Tuning a minibinder against a tRNA-modifying enzyme

A tryptophan sat in one of the target's loops, at a site it shared with a cluster of tyrosines and many lysines and arginines. The target was tRNA-uridine aminocarboxypropyltransferase 1 from Hexacorallia, and the binder was a 75-residue protein with three helices. The verdicts on binding rested on predicted structures, so both were computed rather than measured.

Target sequence: MAADSRECSSKIESKLNPFSDMKLASFEALNNVERRACAKCKSSRKYYCYKCYVVVGIDRSLIPVVKLPLQVHIVKHQLEVDGKSTSSHAAIMAAENVVIHDFPDVPEFKSKEKVVLVYPCETALTLSQLGKQSNCETENINQNIEEVVFIDSTWQQAHKIITDKRLENIQRIKIEDAKTYFWRTQRKPNTCLATIEAVYYFFKEYDKYILEREYDGRYDNLLYLFAFQYQRVQQEQRKSKRRKTSSMTDKQACCQKSRKLE

Starting binder: MTEKQKALKKEIYDLAKDAIHLLRLDPEEAFEKLYEEVKGTLFAKFGVTEEEGEKVYESRVADYLKEIEERRRRQ

A model of the two together, with the target as the first chain:
Amino acid sequence: MAADSRECSSKIESKLNPFSDMKLASFEALNNVERRACAKCKSSRKYYCYKCYVVVGIDRSLIPVVKLPLQVHIVKHQLEVDGKSTSSHAAIMAAENVVIHDFPDVPEFKSKEKVVLVYPCETALTLSQLGKQSNCETENINQNIEEVVFIDSTWQQAHKIITDKRLENIQRIKIEDAKTYFWRTQRKPNTCLATIEAVYYFFKEYDKYILEREYDGRYDNLLYLFAFQYQRVQQEQRKSKRRKTSSMTDKQACCQKSRKLE
Amino acid sequence: MTEKQKALKKEIYDLAKDAIHLLRLDPEEAFEKLYEEVKGTLFAKFGVTEEEGEKVYESRVADYLKEIEERRRRQ
């Protein structure tokens, strides 16, 4: 390629690596990781188990830890497609703060006034709006937030989760810039964030509008596995054009015809 | 199926799920990628013949596609 001899190649690399300005730990610890059985479920995994939320084939101490100022609940629908969910990244990177609940298991809160739920609906507030509202002497709600709920599901299943009575009367929050995403992990409407992106931006905005502190990159490693995944996917896309052509002639072309009608 | 064939079928399933998750592949892309990796080397690792391995592989692909079609009908 001509990438090594031009200024244009430098700009192309920046566009192909949307994480380049983040304070991410090195991926060196992920080099030479071998596939192993997950200690919990025994499934064959590489790097981590997205079902058990543990690293596989590597010492956890070599992988960054993110601490979050709130307890995080992710309510995940069982029918989400094929494990493409990024909620597992949050549970691995911020294990002390993140609990994943498999719907219809939904957390029940004693003090719903201390809880917010991220769901972009018409009545949802931004954290900027919530911060201004809480400067009212009679509210003080932003000093009282202890827990946040995220939904990891398809649009249709999200509605079923959000209408569960255990989540009623919880302040809904929307992220201010829903079009700010690092990378599209699958073909989706242009307004969807991956779950890990939603968690990341929520805490950046929480620091800014609720804690009123300058962001120094402290949550950037929430995206550690997501950025690593991006790198692997980009490398595979450069290879897969040729592999896809040769592999398809043997098995999948015969068996796979009908699934493309979806 | 023999115990070796069952173990192979499970490994192919786990590899496909990982390819879908880690590489964001559609199921068909995942099985395309895996076929080149499993042919020969993985079958030998599990102690099955090429013929046995091919049938187990085809069975796993067929089962997975049926599972996906069922999910889409429930949507």
């Amino acid at each position: 390629m001509a990438a090594d001899s031009r200024e244009c190649s430098s700009k192309i690399e920046s566009k192909l690596n949307p994480f380049s300005d983040m304070k991410l730990a090195s991926f060196e610890a992920l080099n030479n990781v071998e596939r192993r059985a997950c200690a919990k479920c025994k499934s064959s995994r590489k790097y981590y188990c997205y079902k058990c939320y543990v690293v596989v084939g590597i010492d956890r101490s070599l992988i960054p830890v993110v601490k979050l100022p709130l307890q995080v609940h992710i309510v995940k629908h069982q029918l989400e497609v094929d494990g493409k969910s990024t909620s597992s990244h949050a549970a691995i990177m911020a294990a002390e703060n993140v609990v994943i609940h498999d719907f219809p298991d939904v957390p029940e809160f004693k003090s719903k006034e201390k809880v917010v739920l991220v769901y972009p609906c018409e009545t949802a507030l931004t954290l900027s709006q919530l911060g201004k509202q809480s400067n009212c002497e009679t509210e003080n709600i932003n000093q009282n937030i202890e827990e946040v709920v995220f939904i990891d599901s398809t649009w249709q299943q999200a509605h079923k989760i959000i209408t569960d009575k255990r989540l009623e009367n919880i302040q809904r929050i929307k992220i201010e810039d829903a079009k700010t995403y690092f990378w599209r992990t699958q073909r989706k409407p242009n307004t969807c964030l991956a779950t890990i992106e939603a968690v990341y931006y929520f805490f950046k905005e929480y620091d800014k509008y609720i804690l009123e502190r300058e962001y120094d990159g402290r949550y950037d490693n929430l995206l550690y596995l997501f950025a690593f995944q991006y790198q692997r996917v980009q490398q595979e896309q450069r290879k897969s054009k040729r592999r896809k052509t040769s592999s398809m002639t043997d098995k999948q072309a015969c068996c796979q015809k009908s699934r493309k009608l979806e | 199926m023999t115990e070796k064939q069952k173990a192979l079928k499970k490994e192919i399933y786990d590899l496909a799920k990982d390819a879908i998750h880690l590489l964001r592949l559609d199921p068909e892309e995942a099985f395309e990628k895996l076929y080149e990796e499993v042919k020969g080397t993985l079958f030998a690792k599990f102690g099955v013949t090429e013929e046995e391995g091919e049938k187990v592989y085809e069975s796993r692909v067929a089962d997975y596609l049926k599972e996906i079609e069922e999910r889409r009908r429930r949507q």

Each variant carried mutations in the binder alone and was compared with the incumbent, the best design so far.

The first variant had isoleucine in place of Leu22, which lay against the target's Tyr47 and Tyr48, plus lysine for Glu32 and glutamine for Glu58, both without steady contacts. The model's output was impaired binding. The binder shifted, and Ile22 traded the target's Tyr48 for Arg232. Branching nearer the backbone may have suited the tyrosines less well.

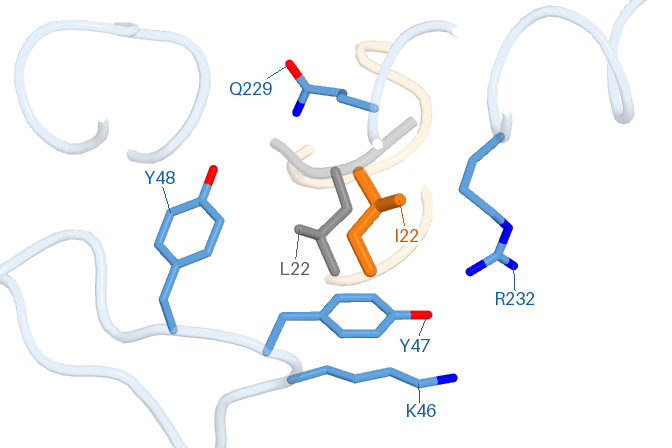
Isoleucine (orange) in place of Leu22 (gray), with the target's Tyr47, Tyr48 and Arg232 in blue. Here and below, any dashes link polar atoms that lie close in one sampled model; some don't hold up in repeat predictions, and the text doesn't count them.

Next came methionine in place of Asp18, leucine for Arg24 and glutamate for the noncontacting Leu65. Asp18 had formed salt bridges with the target's Arg35 and Arg45, while Arg24 touched its Lys84, Trp183, Thr185 and Gln229. The model suggested that recognition was severely hindered. No reliable pose emerged, plausibly because two charged interface residues had become hydrophobic.

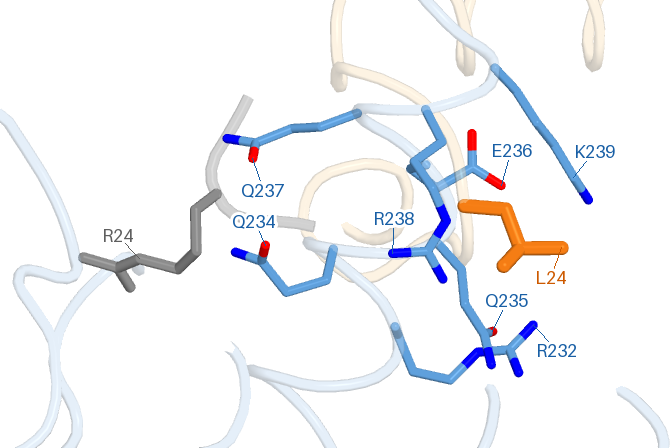
Leucine in place of Arg24, laid onto the earlier pose, near the target's Arg232 and Glu236.

Glutamate in place of that salt-bridging Asp18 came with phenylalanine for the noncontacting Glu28 and tyrosine for Lys33, a neighbor of the target's Arg243. Predicted engagement was greatly reduced, and the binder could not be placed with confidence. Charge alone may not have sufficed at position 18, though either aromatic could have been responsible.

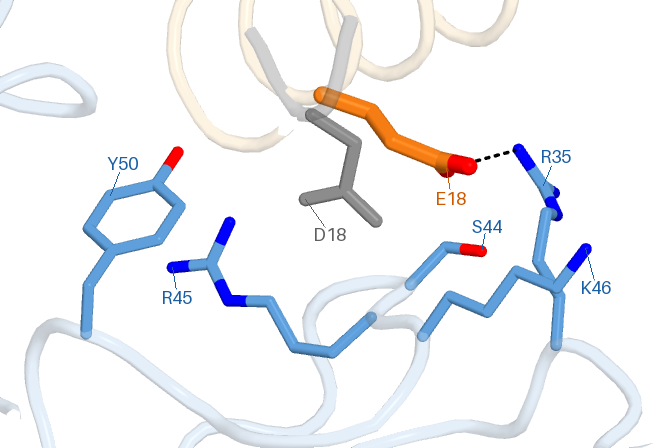
Glutamate in place of Asp18, with the target's Arg35 and Arg45.

Methionine in place of Leu23, which rested on the target's Arg232 and Glu236, was combined with aspartate for Glu11, hydrogen-bonded to the target's Ser44, and threonine for the noncontacting Arg72. This was expected to weaken binding greatly. The pose became uncertain, leaving no contacts to show which mutation mattered.

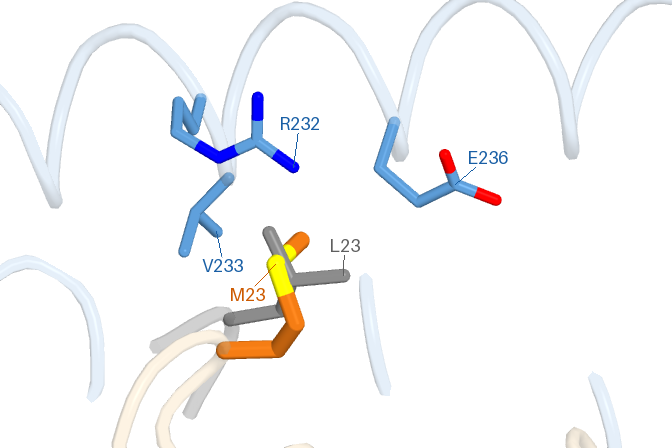
Methionine in place of Leu23, with the target's Arg232 and Glu236.

His21 nestled against the target's Tyr48, Tyr50 and Gly83, hydrogen-bonding to Tyr48 and the Gly83 backbone. Methionine in place of His21 came with threonine for Asp14, which bonded to the target's Ser44, and tyrosine for the peripheral Gln75. The model returned poorer binding. In a shifted pose, Met21 kept the packing without the side-chain hydrogen bonds, and Thr14 left the target's Ser44. Those losses probably outweighed Tyr75's new contacts with the target's Gln78 and Leu79.

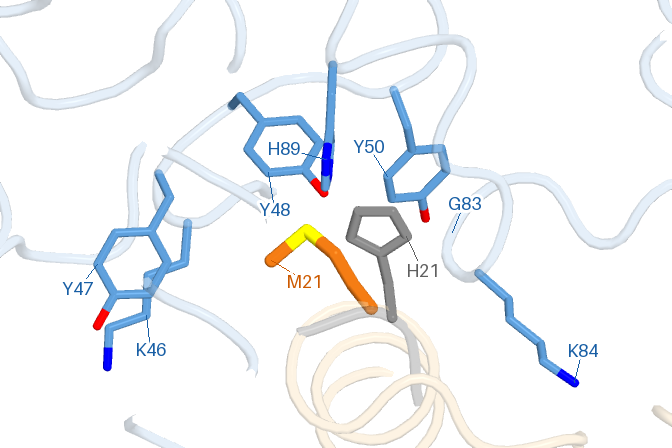
Methionine in place of His21, with the target's Tyr48, Tyr50 and Gly83.

Lysine in place of Arg24, beside the target's tryptophan, was accompanied by glutamine for Glu28 and tyrosine for Phe31, both off the interface. The model suggested hindered recognition. Lys24 still reached the target's Lys84, Trp183 and Gln229 but missed Thr185. Arginine's broad, flat tip may have fitted better.

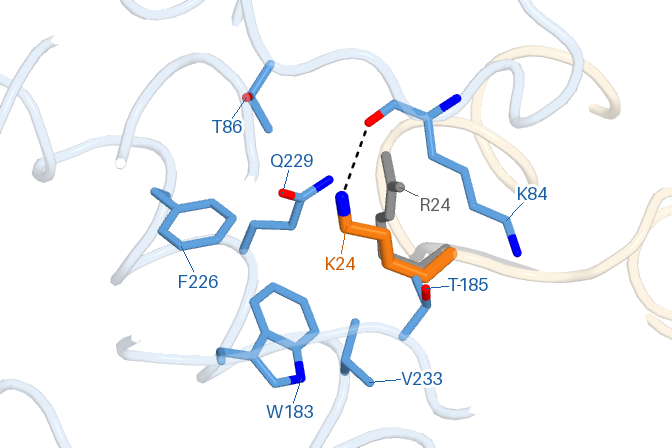
Lysine in place of Arg24, with the target's Lys84, Trp183 and Thr185.

Proline in place of Asp26 and lysine for Arg71 altered residues that formed salt bridges with the target's Lys84 and Asp82, respectively. Aspartate also replaced the noncontacting Glu54. Predicted engagement fell. The binder moved and both bridges disappeared, a likely reason for the decline.

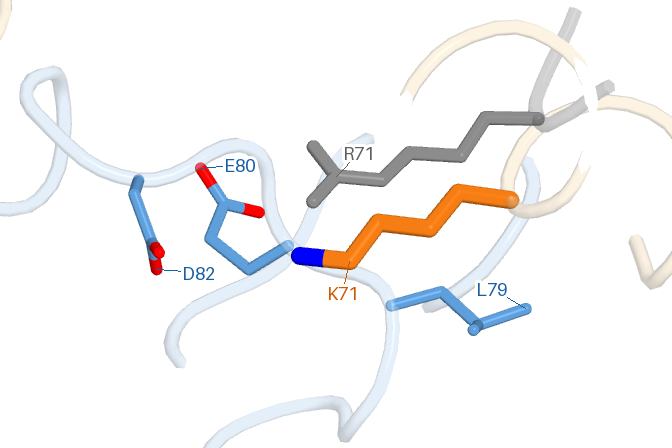
Lysine in place of Arg71, with the target's Glu80 and Asp82.

Phenylalanine in place of the hydrogen-bonding His21 came with aspartate for Glu32 and arginine for Gln75, neither closely engaged. Binding was expected to weaken. The pose shifted, Phe21 lost the target's Tyr48, and the binder's Asp18 lost its bridge to the target's Arg45. A ring without polar atoms apparently could not stand in for histidine.

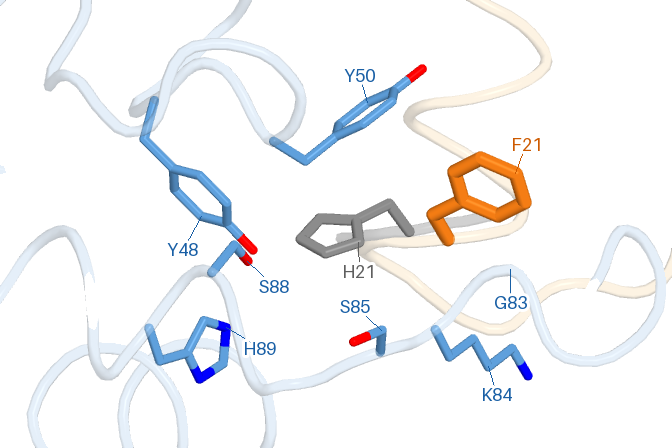
Phenylalanine in place of His21, with the target's Tyr48, Tyr50 and Gly83.

Phenylalanine in place of Leu23 and alanine for Arg24 changed the pair spanning the target's Arg232, Glu236 and Trp183, while aspartate again replaced Glu32. The model's output was severely impaired binding, with no dependable pose. Added bulk at one position or lost reach at the next could have been the cause.

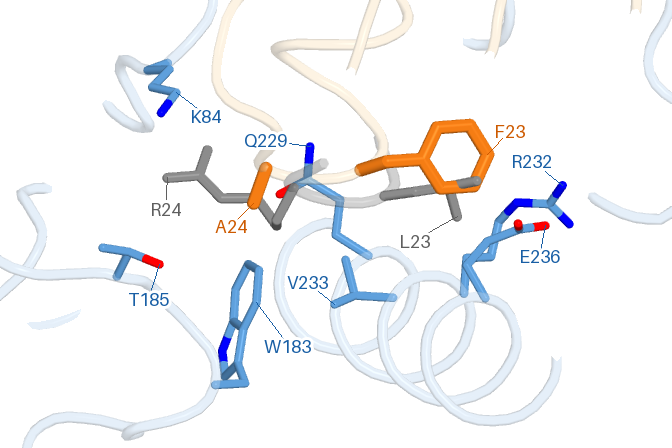
Phenylalanine in place of Leu23 and alanine in place of Arg24, with the target's Trp183, Arg232 and Glu236.

Lys17 only grazed the target's Arg45, Tyr50 and Asp82. Aspartate in place of Lys17 came with isoleucine for Leu15, which touched the target's Arg35, and aspartate for the noncontacting Glu54. The model suggested enhanced recognition, and this variant became the incumbent. Asp17 hydrogen-bonded to the target's Tyr50 and formed a salt bridge with its Lys51, while Ile15 kept the old contact. Reversing the charge beside a basic patch probably helped, although that mutation was not isolated.

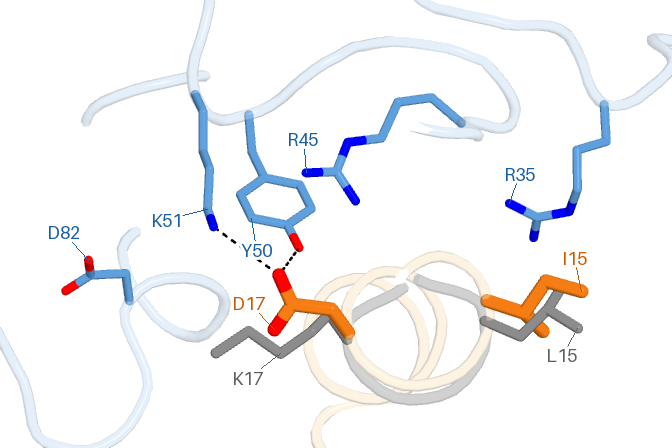
Aspartate in place of Lys17 and isoleucine in place of Leu15, with the target's Arg35, Tyr50 and Lys51.

Serine in place of Arg24, then bonded to the target's Lys84 and Thr185, was joined by valine for Tyr13, which brushed its Lys51, and arginine for Ile68, which lay on its Glu80. Predicted engagement dropped sharply. The binder shifted, Ser24 touched only the target's Thr185, and Val13 and Arg68 held nothing steadily. The binder's Arg72 also lost its bridge to the target's Glu80, so the damage seemed widely spread.

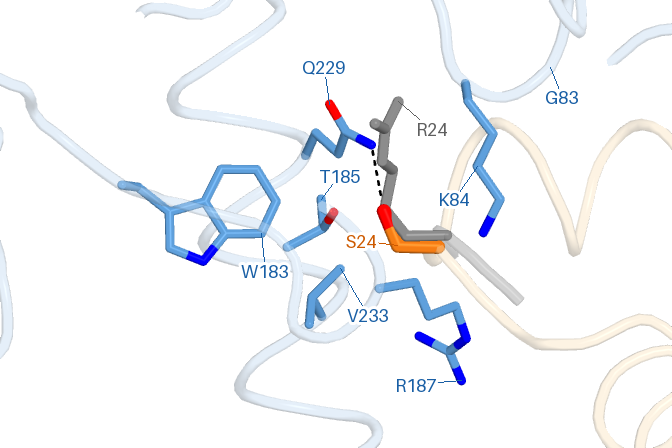
Serine in place of Arg24, with the target's Lys84, Trp183 and Thr185.

Tyrosine in place of His21, the partner of the target's Tyr48, Tyr50 and Gly83, was tested alone. It was expected to weaken binding. In a shifted pose, Tyr21 touched the target's Gly83 and Lys84 but neither tyrosine. As with methionine and phenylalanine, histidine's hydrogen bonds were gone, suggesting that the pocket needed a compact polar ring.

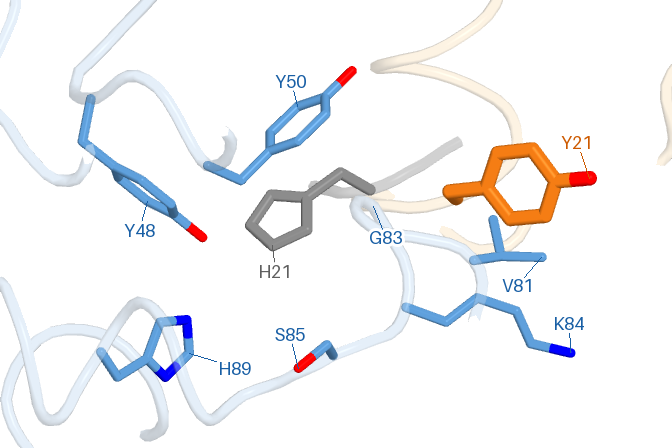
Tyrosine in place of His21, with the target's Tyr48, Tyr50, Gly83 and Lys84.

Tyrosine in place of Asp17 and tryptophan for Asp18 removed the acids facing the target's Lys51, Arg35 and Arg45. Aspartate also replaced Leu25, which skimmed the target's Lys84. The model gave far poorer binding and no credible pose. Bulky neutral rings presumably could not satisfy the basic patch.

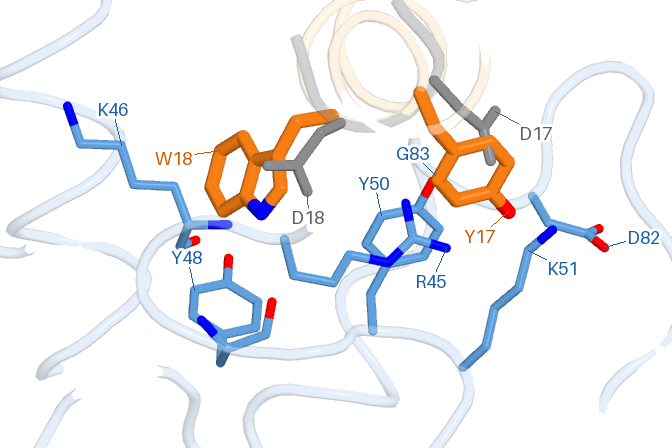
Tyrosine in place of Asp17 and tryptophan in place of Asp18, laid onto the earlier pose, with the target's Arg45, Tyr50 and Lys51.

Lysine in place of Leu23, which lay on the target's Arg232 and Glu236, was another lone mutation. The model suggested severely hindered recognition, and the pose was unresolved. Leucine had probably covered the nonpolar stems of those charged residues. Since variants with methionine and phenylalanine also fared badly, its shape may have mattered as well as its hydrophobicity.

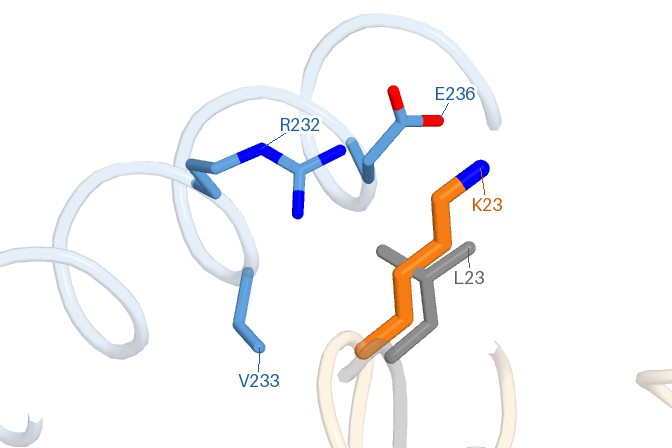
Lysine in place of Leu23, with the target's Arg232 and Glu236.

Glutamate in place of Asp17, the partner of the target's Tyr50 and Lys51, came with glutamate restored for Asp54 and methionine for Arg60, both noncontacting. Predicted engagement improved, making this the incumbent. Glu17 bridged the target's Arg45 and Lys51 but gave up Tyr50. Elsewhere, the binder's Lys10 bonded to the backbone of the target's Lys42, and its Lys33 paired with the target's Glu236. This variant alone could not assign the credit.

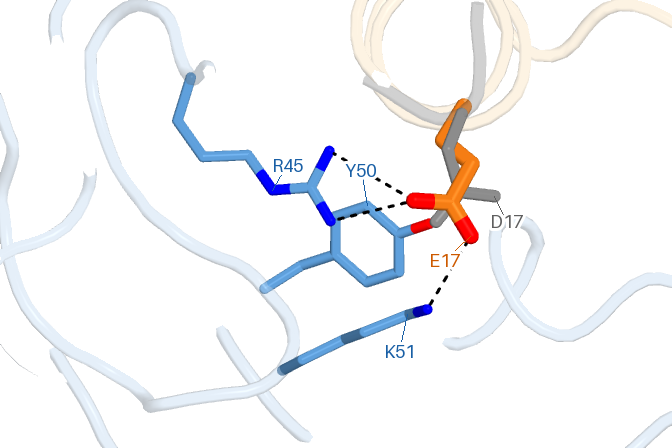
Glutamate in place of Asp17, with the target's Arg45, Tyr50 and Lys51.

Aspartate in place of Glu17, which bridged the target's Arg45 and Lys51, then reversed just that mutation. It was expected to improve binding, and the variant became the incumbent. Asp17 let go of the target's Lys51, kept Arg45, and both bonded to and leaned on Tyr50. The shorter acid seemed the better fit. The preceding gain therefore probably came from position 54 or 60, for reasons the contacts did not reveal.

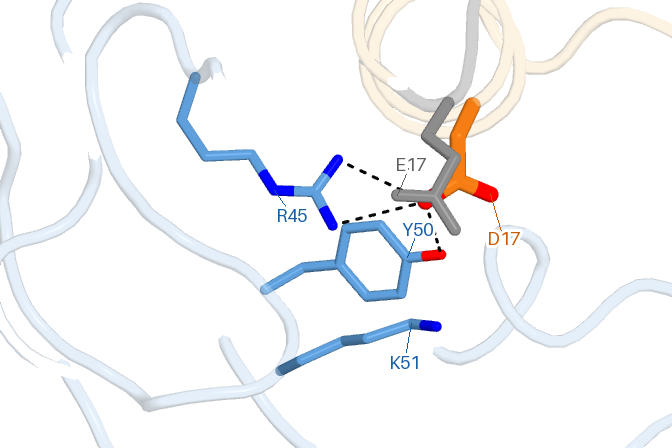
Aspartate in place of Glu17, with the target's Arg45, Tyr50 and Lys51.

Leucine in place of Ile20 changed a residue that by then only brushed the target's Val81. The model's output was greatly impaired binding. Leu20 settled against that valine, while the binder's Pro27 lost it and Asp17 stopped leaning on the target's Tyr50. These modest changes did not explain so large a fall.

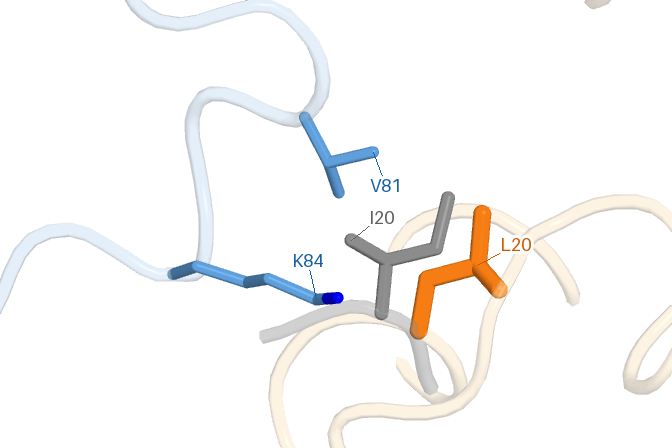
Leucine in place of Ile20, with the target's Val81 and Lys84.

Glutamate in place of Asp17, which held the target's Arg45 and Tyr50, was combined with serine for Arg24, which lay on its Trp183 and Gln229, and leucine for the noncontacting Val48. The model suggested hindered recognition. Glu17 again exchanged the target's Tyr50 for Lys51, and Ser24 reached only its Thr185. Both changes plausibly contributed.

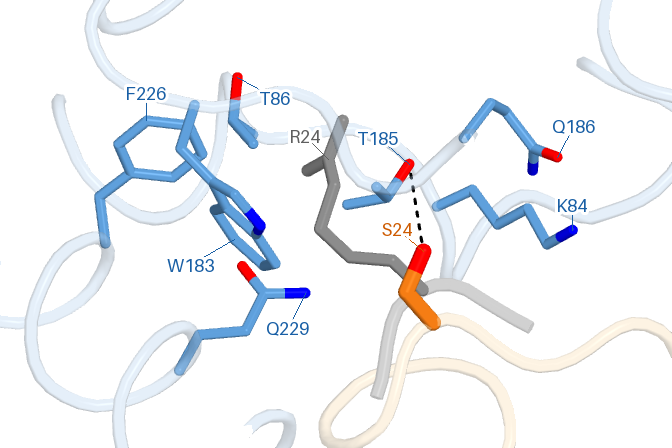
Serine in place of Arg24, with the target's Trp183, Thr185 and Gln229.

The best design was thus the one that restored Asp17. It carried isoleucine in place of Leu15, aspartate in place of Lys17 and methionine in place of Arg60. Its modelled interface was confident, and its predicted binding far exceeded that of the start.

Final binder: MTEKQKALKKEIYDIADDAIHLLRLDPEEAFEKLYEEVKGTLFAKFGVTEEEGEKVYESMVADYLKEIEERRRRQ

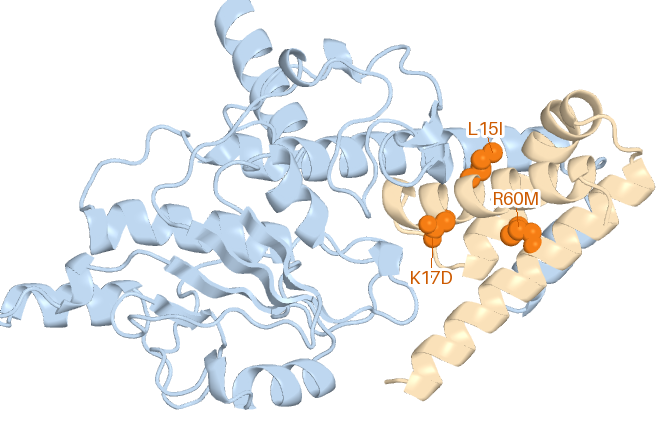
The final complex, with the target pale blue, the binder pale orange and side chains that differ from the start as orange spheres.

For this target, the predictions favored an interface carried by the binder's first helix and the loop after it. Short acids at binder positions 17 and 18 suited the target's Arg35, Arg45 and Tyr50, with Glu11 and Asp14 bonding to its Ser44. Histidine at 21 supplied packing and hydrogen bonds among the target's Tyr48, Tyr50 and Gly83. Leucines at 22 and 23 covered the target's Tyr47 and Tyr48 and its Arg232 and Glu236, respectively, and arginine at 24 reached its Trp183 and Gln229. The binder's Arg71 and Arg72 added a hold on the target's Glu80.

Single mutations argued most directly against glutamate at binder position 17, leucine at 20, tyrosine at 21 and lysine at 23. Combined mutations gave less certain warnings against replacing Asp18 or shortening Arg24. The predictions favored matching side-chain length and shape as well as charge, since even a swap between isoleucine and leucine could be costly.